The binder covers a patch on a ketosteroid isomerase homolog from Actinomycetes, made up of the target's N-terminus, one face of the helix that follows, and the neighboring β-strands. This surface mixes hydrophobic side chains with threonines, a glutamate and arginines. All structures and effects described here are computed, by comparing predicted interfaces, and none is measured.

Target sequence: MTTETEASVRELIELHERWFAAAENKDVEASMEPISADIISYEHVSPLQFTALDDIRKECQRGFEQELDDFTWTVPDLRVIVREDLGVAWGLNRMASRRPDGTERVTWSRGTRIFRKVDGKWLMVHQHVSFPFEPETGAAALALAP

Starting sequence of the 91-residue minibinder: SNLSEEQLKAVKKAIYDAAKEEGMIKEGKALYRFLKGGAVTAKSLEETEELLEQAAEKTGISKEEIFDALSEDPEEMEDFLEELKEILKNQ

Predicted structure:
């Protein structure tokens, strides 16, 4: 049991590494690979939720088309808990890209993801990503950092 | 687990000695959190494995058998973890 838990934690960490790499390469199909057909995703943009793979694929395509150069995505302190076929992962997403003037743009958001292992494969069944709101303006707090 | 009482005692001692005498404090904390069911990072997973590999070398018992033996009996695991916690606290 503990050895199986260790292997599952490693699998989920490696899944995140592949997922980030797919996004950095703007590879839509590879980015969709770990996502369950049963996904419910709460994104930091409208709409209120995503419940269909095709809608998530379209949002992924739109995001890659608008992303600045040299996009990178990491979660430096990714944390994982696993119990049998259920996995929960969370941390602060660091997303960075290069502005036209050569300077780096960095944002930090919060991400929590839930996975189920189905037929030997870990698939994301839920994601929640957010920025805090500034209390006086209601604006997303895009400039915060750890 | 197939470990005898004497083998389990040797495994625990190897881990206690690594944390207490060999400076493997981060690794001891990582193992503690792992067995308590806490959150695991890539770094803490590596640290956990390093400690268990050292215990395996010292005892001749495989890492897999060590994991199984430490986690098999909840009461034994809790006793092990309380001792490990005391050792780590004095660092």
């Amino acid at each position: 049991m503990t050895t199986e838990t260790e292997a599952s934690v490693r699998e989920l960490i490696e899944l995140h590494e592949r997922w980030f790499a797919a996004a950095e390469n703007k590879d839509v199909e590879a980015s969709m690979e770990p996502i369950s057909a049963d996904i419910i995703s709460y994104e930091h943009v409208s709409p209120l939720q995503f419940t269909a793979l095709d809608d998530i694929r379209k949002e992924c395509q739109r995001g890659f088309e608008q992303e600045l150069d040299d996009f990178t995505w990491t979660v430096p302190d990714l944390r994982v808990i696993v119990r049998e076929d259920l996995g929960v992962a969370w941390g602060l997403n660091r997303m960075a890209s290069r502005r036209p003037d050569g300077t780096e743009r960095v944002t930090w958001s919060r991400g929590t993801r839930i996975f189920r292992k189905v037929d030997g494969k870990w698939l994301m069944v839920h994601q929640h990503v957010s920025f805090p709101f500034e209390p006086e303006t209601g604006a997303a707090a895009l400039a915060l950092a750890p | 687990s197939n470990l005898s009482e004497e083998q389990l005692k040797a495994v625990k001692k190897a881990i206690y000695d690594a944390a207490k005498e060999e400076g493997m404090i981060k690794e001891g904390k990582a193992l503690y959190r792992f067995l308590k069911g806490g959150a695991v990072t890539a770094k803490s997973l590596e640290e956990t494995e390093e400690l268990l590999e050292q215990a395996a070398e010292k005892t001749g018992i495989s890492k897999e058998e060590i994991f199984d033996a430490l986690s098999e009996d909840p009461e034994e695991m809790e006793d092990f973890l309380e001792e490990l916690k005391e050792i780590l606290k004095n660092q």

Every mutation is in the binder. Each mutant is built on and compared with the running best, initially the starting design.

## Mutant 1

Ala42Asp, Phe67Ala and Ser71Asn are made together. Ala42, on the binder's strand, packs against target Ile13. In helix 4, Phe67 rests on target Thr2 and Glu6, and Ser71 hydrogen-bonds to Thr2.

Relative to the running best, the mutations weaken the predicted association, and they are dropped. No reliable binding pose emerges. A carboxylate beside hydrophobic Ile13 may be costly, but the three effects cannot be separated.

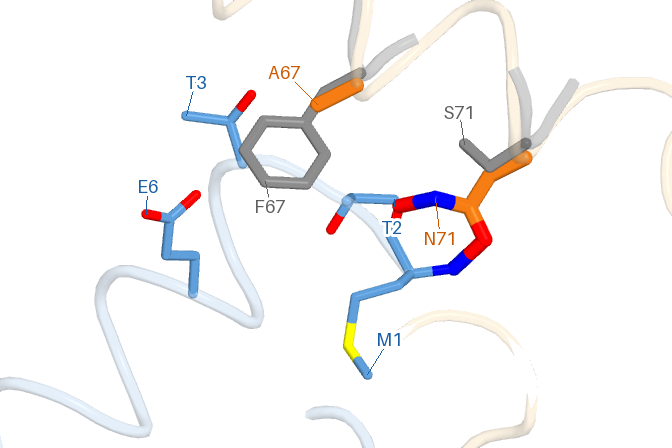
Phe67Ala and Ser71Asn near target Met1, Thr2, Thr3 and Glu6, with old side chains in gray, new ones in orange and target residues in blue. These views use one predicted model apiece and draw its polar contacts as dashes; the description keeps to bonds found in a majority of the models.

## Mutant 2

This mutant combines Leu35Lys, Val40Ile, Thr41Leu and Glu64Met. Val40 packs against target Val9 and pairs backbone to backbone with target Val80. Leu35 grazes the target's Thr2, Thr41 grazes its Ile13, Leu78 and Arg79, and Glu64 lies against its Thr3.

Against the running best, predicted binding is weaker, so the set is discarded. The pose is uncertain. Enlarging adjacent strand residues could disturb the backbone pairing, although no contacts are available to confirm this.

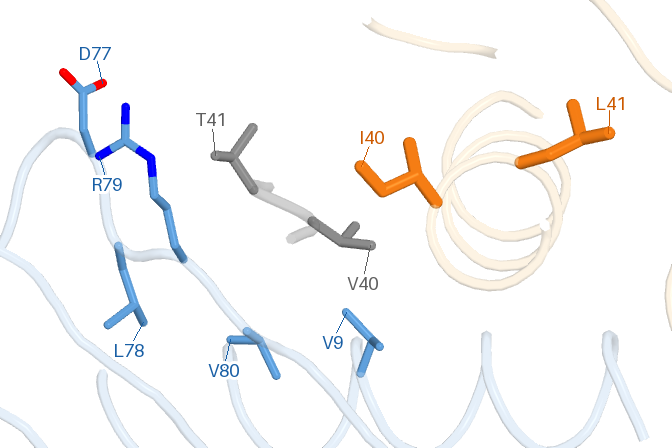
Val40Ile and Thr41Leu, laid onto the earlier design's pose, with target Val9, Leu78, Arg79 and Val80.

## Mutant 3

Phe34Ile and Phe67Asn replace two aromatic rings. Phe34, in helix 2, covers target Thr2, Thr5 and Glu6, and Phe67 also contacts Thr2 and Glu6.

When both are introduced, the modelled complex is much tighter, and this mutant becomes the running best. Ile34 and Val40 now pack against target Met1. Asn67 hydrogen-bonds to the Met1 backbone and Glu6, and binder Asp68 gains hydrogen bonds to target Thr3 and its backbone. Binder Ala42, Glu49 and Glu64 lose their packing. Removing the rings probably lets the target's N-terminus settle with its polar groups paired, though neither mutation is tested alone.

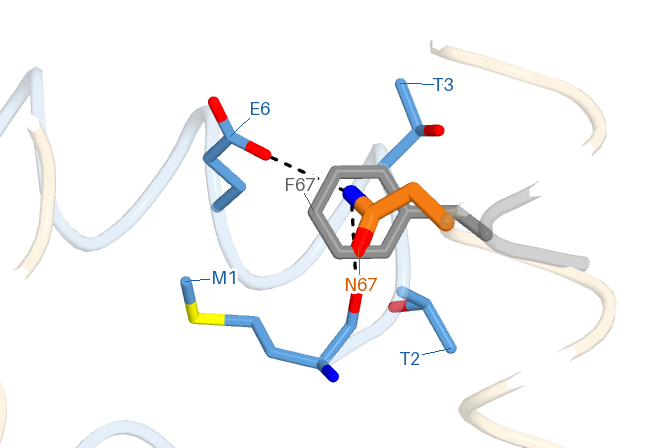
Phe67Asn with target Met1, Thr2, Thr3 and Glu6.

## Mutant 4

The mutations are Gln54Ala, Asp68Gln and Ser71Ala. Gln54 has no persistent target contact. Asp68 hydrogen-bonds to target Thr3, while Ser71 bonds to the target's Met1 backbone and packs against Met1 and Thr2.

Weaker binding is computed for this combination, which is not kept. Gln68 only brushes Thr3, and Ala71 retains the packing without the hydrogen bond. A short carboxylate suits the exposed backbone NH and hydroxyl at the start of a helix, and the longer, neutral glutamine appears to be a poor substitute.

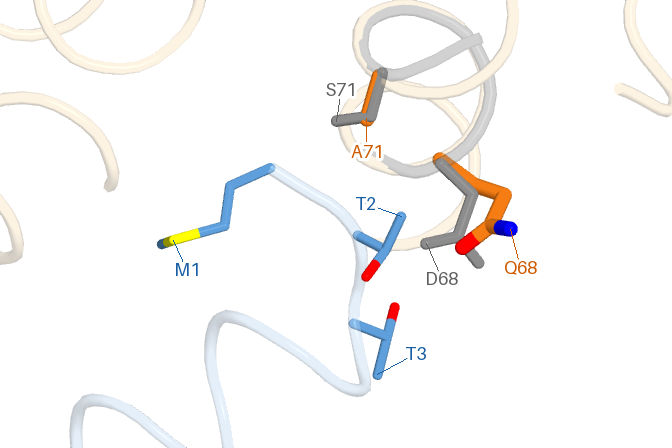
Ser71Ala and Asp68Gln with target Met1, Thr2 and Thr3.

## Mutant 5

Ala39Tyr is paired with Ser71Ala. Ala39, in the loop before the binder's strand, sits against target Arg79, Ile81 and Trp90, and Ser71 holds the target's Met1 backbone.

Together they have a roughly neutral influence on predicted binding, and the running best stands. Tyr39 touches the same residues as alanine, and Ala71 still packs against Met1 and Thr2. Unless the effects cancel, there is room for a ring at 39 and the Ser71 hydroxyl is dispensable, which points to Asp68Gln as the likelier liability in mutant 4.

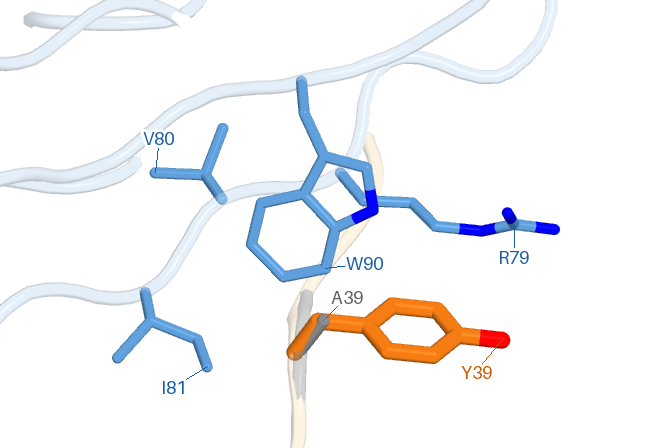
Ala39Tyr with target Arg79, Val80, Ile81 and Trp90.

## Mutant 6

Leu45Phe accompanies Glu64Leu. Leu45, in helix 3, lies against target Glu6 and Arg10, whereas Glu64 now only skims target Thr3.

The variant looks like a much worse binder than the running best in the prediction, and is rejected. It has no dependable pose. Leucine can fit against the aliphatic stems of the two charged residues, where a rigid ring may not, but Glu64Leu could also contribute.

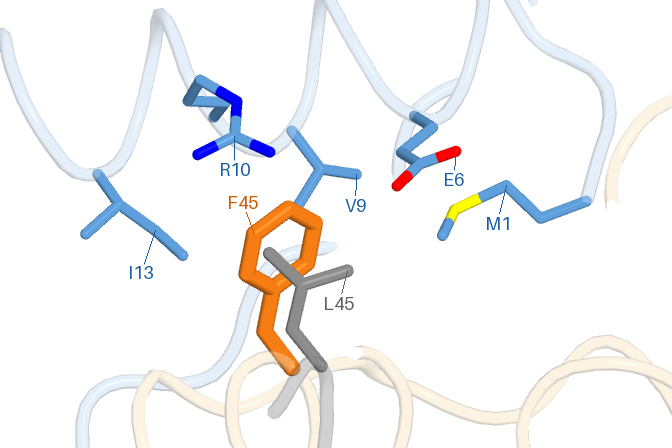
Leu45Phe with target Glu6, Val9, Arg10 and Ile13.

## Mutant 7

Ala39Glu and Asp68Ser alter opposite ends of the site: Ala39 contacts target Arg79, Ile81 and Trp90, and Asp68 engages target Thr3.

Relative to the running best, the pair greatly weakens the predicted association and is set aside. The binder cannot be placed with confidence. Serine probably cannot reproduce the aspartate's hydrogen bonds, and glutamate may suit Ile81 and Trp90 poorly despite the nearby arginine.

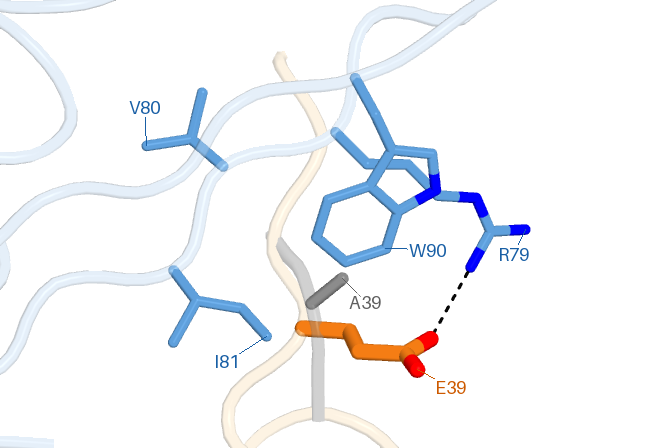
Ala39Glu with target Arg79, Val80, Ile81 and Trp90.

## Mutant 8

Ile34Met is combined with Ala42Ile. Ile34 packs against target Met1, and Ala42 makes only glancing contact with target Ile13.

Compared with the running best, computed binding is much weaker, and neither mutation is retained. Met34 still touches Met1 and Ile42 reaches Ile13, but binder Val40 loses Met1. Extra bulk at 42 may shift the strand, or methionine may seat Met1 differently. The added hydrophobic contact does not compensate.

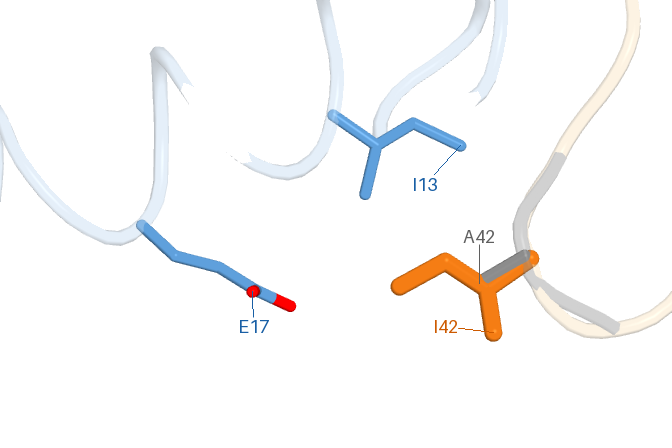
Ala42Ile with target Ile13 and Glu17.

## Mutant 9

Thr41Ile and Asp68Tyr replace the strand residue that packs against target Arg79 and the hydrogen-bond partner of target Thr3.

When they are introduced, the predicted complex is far weaker, leaving the running best unchanged. No trustworthy pose is found. Isoleucine keeps threonine's branching but lacks its hydroxyl, and tyrosine is probably too long to cap the target helix. Every replacement of Asp68 so far accompanies a predicted loss.

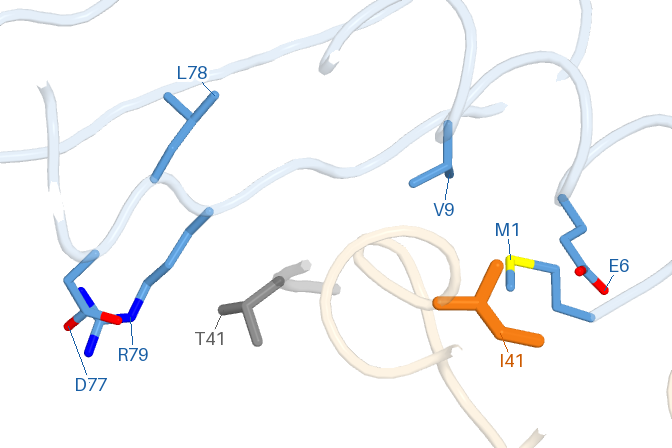
Thr41Ile, laid onto the earlier design's pose, with target residues including Asp77, Leu78 and Arg79.

## Mutant 10

Thr41Leu comes with Leu45Trp. Thr41 rests on target Arg79, and Leu45 on target Glu6 and Arg10.

Much weaker binding is computed for the pair, which is discarded. The pose is unresolved. Together with mutant 6, this suggests limited room for an aromatic side chain at 45, although Thr41Leu also appears in the weaker mutant 2.

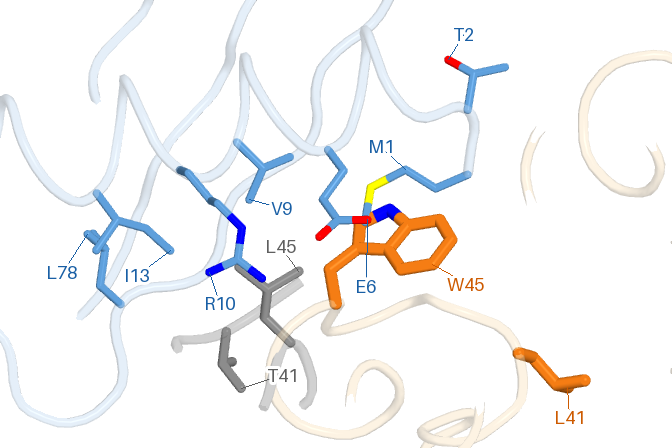
Leu45Trp and Thr41Leu, laid onto the earlier design's pose, with target residues including Glu6, Arg10, Ile13 and Leu78.

## Mutant 11

Ile34Val and Thr41Ser each remove one carbon, from side chains that contact target Met1 and Arg79, respectively.

These mutations in the binding region strongly disfavor predicted binding and are not carried forward. Val34 keeps contact with Met1, but Ser41 leaves Arg79 and only brushes target Ile13, Asp77 and Leu78. Binder Val40 loses Met1, Asn67 loses its bond to target Glu6, and Asp68 loses its bond to the Thr3 backbone. Slightly looser packing seems to spread across the interface.

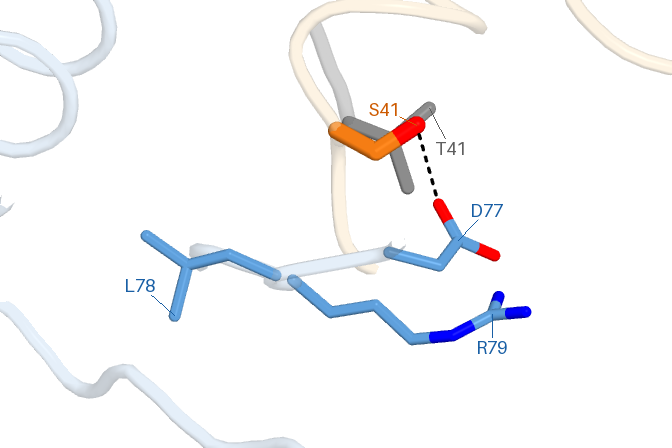
Thr41Ser with target Asp77, Leu78 and Arg79.

## Mutant 12

Ala19Val and Ile34Arg are made alongside Ala39Tyr and Ser71Ala. Ala19, in helix 1, has no lasting target contact. Ile34 and Ser71 contact the target's Met1, and Ala39 its Arg79, Ile81 and Trp90.

The modelled variant looks like a better binder than the running best and replaces it. Arg34 packs against Met1 and forms a salt bridge with target Glu6, while binder Asn67 switches its hydrogen bond from Glu6 to Thr3. Tyr39 adds a hydrogen bond to Arg79, and Ala71 keeps its packing. Since Ala39Tyr with Ser71Ala was neutral earlier, Arg34 is a plausible source of the gain, offering both a nonpolar stem and a complementary charge. It is not isolated, however.

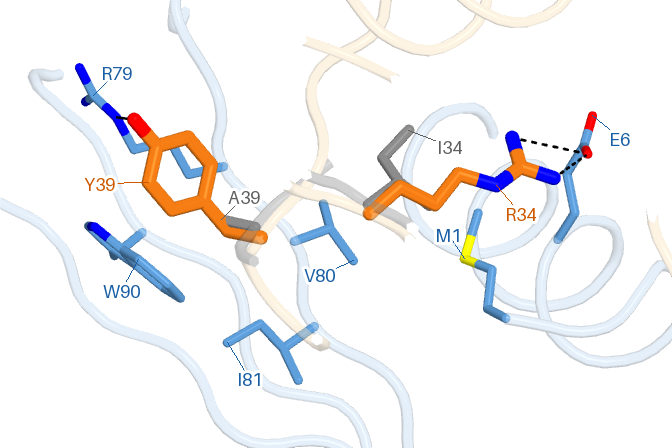
Ala39Tyr and Ile34Arg with target Met1, Glu6, Arg79, Ile81 and Trp90.

## Mutant 13

Tyr39Val is paired with Glu64His. Tyr39 covers target Arg79, Ile81 and Trp90 and hydrogen-bonds to Arg79, while Glu64 is marginally in contact with target Thr3.

Relative to the running best, the pair sharply weakens the predicted association and is dropped. No convincing pose results. Alanine was tolerated at 39, so losing the ring is an incomplete explanation. Valine's branching may strain the loop, or Glu64 may matter more than its contacts suggest, as it is also replaced in mutants 2 and 6.

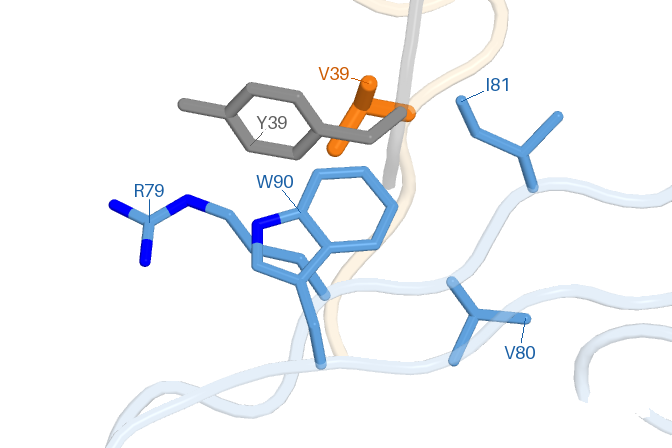
Tyr39Val with target Arg79, Val80, Ile81 and Trp90.

## Mutant 14

The mutations are Val40Leu and Glu46Ile. Val40 packs against target Val9 and pairs with the target's Val80 backbone. Glu46, in helix 3, has no stable target contact.

Against the running best, predicted binding is much weaker, and the mutant is rejected. Leu40 keeps both interactions and touches target Met1, while Ile46 stays clear of the target. However, binder Asn67 and Asp68 lose their bonds to the Met1 and Thr3 backbones, and Ala71 loses Met1. The longer leucine may push the target's N-terminus away from helix 4.

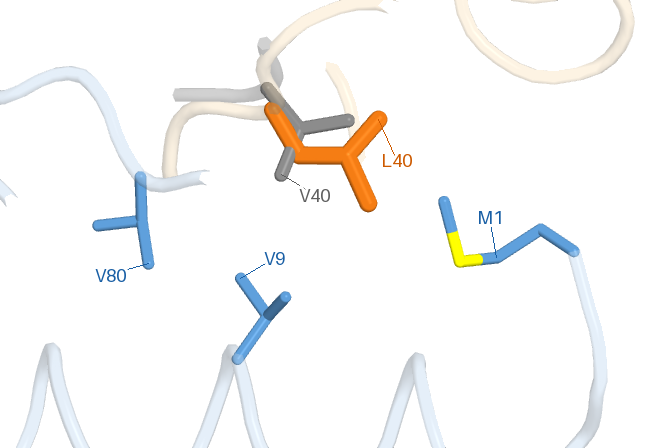
Val40Leu with target Met1, Val9 and Val80.

## Mutant 15

Glu49Ser is combined with Asn67Thr. Glu49, in helix 3, forms a salt bridge with target Arg10 but lies near the like charge of target Glu6. Asn67 hydrogen-bonds to the target's Thr3 and Met1 backbone.

When both are introduced, the computed complex is tighter, giving a new running best. Ser49 makes no regular target contact, and Thr67 packs against Thr2 without asparagine's hydrogen bonds. Relief of repulsion near Glu6, or a snug fit at 67, may outweigh the lost polar interactions.

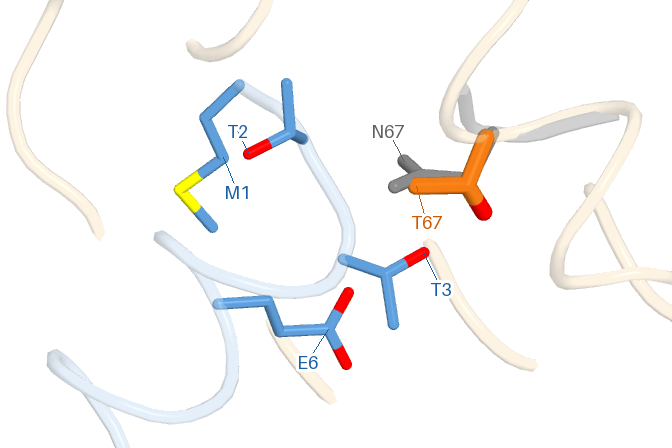
Asn67Thr with target Met1, Thr2, Thr3 and Glu6.

## Mutant 16

Arg34Trp, Gly38Leu and Tyr39Asp are made together. Arg34 contacts target Met1 and pairs with Glu6, Gly38 grazes target Ile81, and Tyr39 covers target Arg79, Ile81 and Trp90.

Far weaker binding is computed for the set, which is discarded. Trp34 spreads over target Met1, Thr5, Glu6 and Val9 but forms no salt bridge, and Leu38 only skims Val80 and Ile81. Asp39 gains a salt bridge with Arg79 but loses Ile81. Binder Arg33 now lies near the like-charged Arg79, Leu45 loses Glu6, and Ala71 loses Thr2. A bulky ring at 34 may displace the binder, though the loop mutations could contribute.

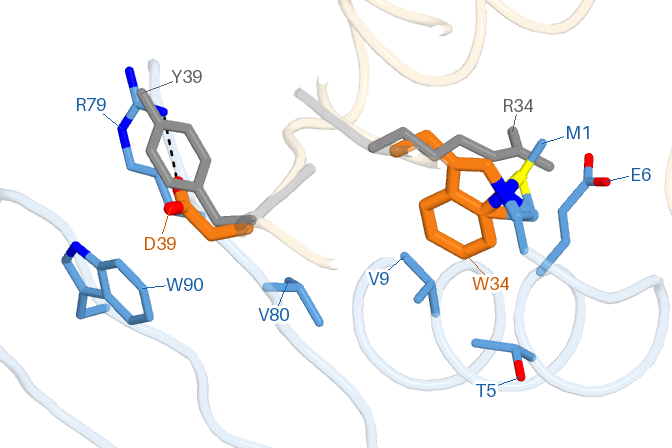
Tyr39Asp and Arg34Trp with target residues including Met1, Glu6, Val9, Arg79 and Trp90.

## Mutant 17

Gly28Ala and Arg33Asp lie in helix 2, and Asp73Glu in a loop. None of the original residues has a sustained target contact.

Together the mutations favor predicted binding and are kept. The new residues also lack steady contacts, so the interface does not explain the gain. Alanine may stabilize the helix, and a negative charge at 33 may suit the arginine-bearing target surface.

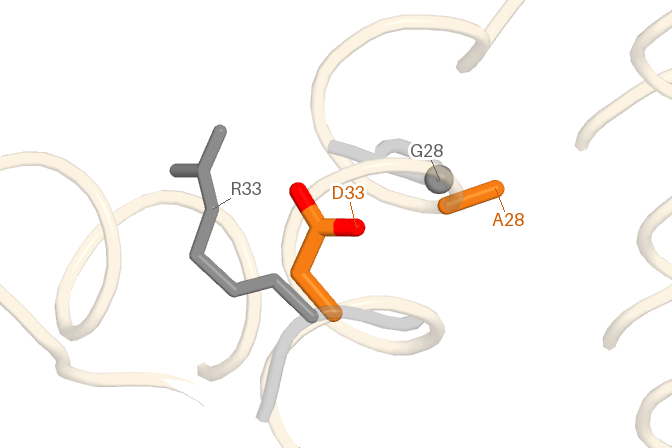
Gly28Ala and Arg33Asp, with no target residue close enough to be drawn.

## What the target favors

Mutant 17 is the best design overall, with a confidently modelled interface and much stronger predicted binding than the start. It carries Ala19Val, Gly28Ala, Arg33Asp, Phe34Arg, Ala39Tyr, Glu49Ser, Phe67Thr, Ser71Ala and Asp73Glu.

Final sequence: SNLSEEQLKAVKKAIYDAVKEEGMIKEAKALYDRLKGGYVTAKSLEETSELLEQAAEKTGISKEEITDALAEEPEEMEDFLEELKEILKNQ

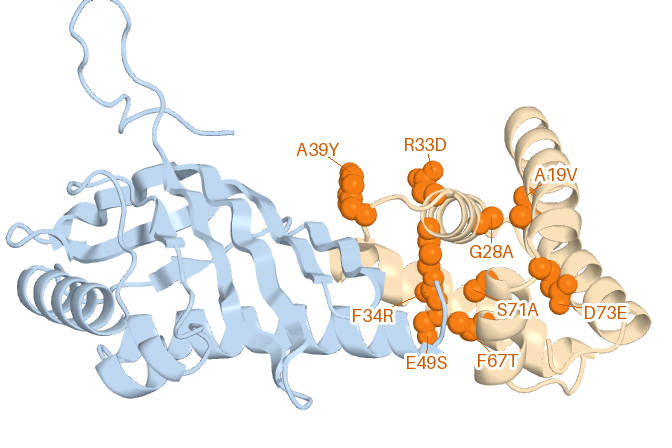
The final complex, with the target in pale blue, the binder in pale orange and side chains that differ from the start as orange spheres.

At the target's N-terminus, the predictions favor arginine at binder position 34, spanning Met1 and Glu6, aspartate at 68 to hydrogen-bond with Thr3, and compact residues such as Thr67 and Ala71 against Thr2. Along the target's strands, they favor binder Val40 pairing with Val80 and packing against Met1 and Val9, Thr41 against Arg79, and tyrosine or alanine at 39 over Arg79, Ile81 and Trp90. The backbone of binder Gly37 also hydrogen-bonds to target Arg83. On the target's helix, binder Leu45 fits against Glu6 and Arg10, and Glu46 forms a salt bridge with Arg10 in the final model.

The predictions disfavor aromatic rings at binder positions 34, 45 and 67, larger residues at 40 to 42, serine at 41, valine or an acid at 39, and replacement of Asp68 or Glu64. A negative charge facing target Glu6 may also be unfavorable. Because every mutant combines several mutations, each of these preferences remains an inference.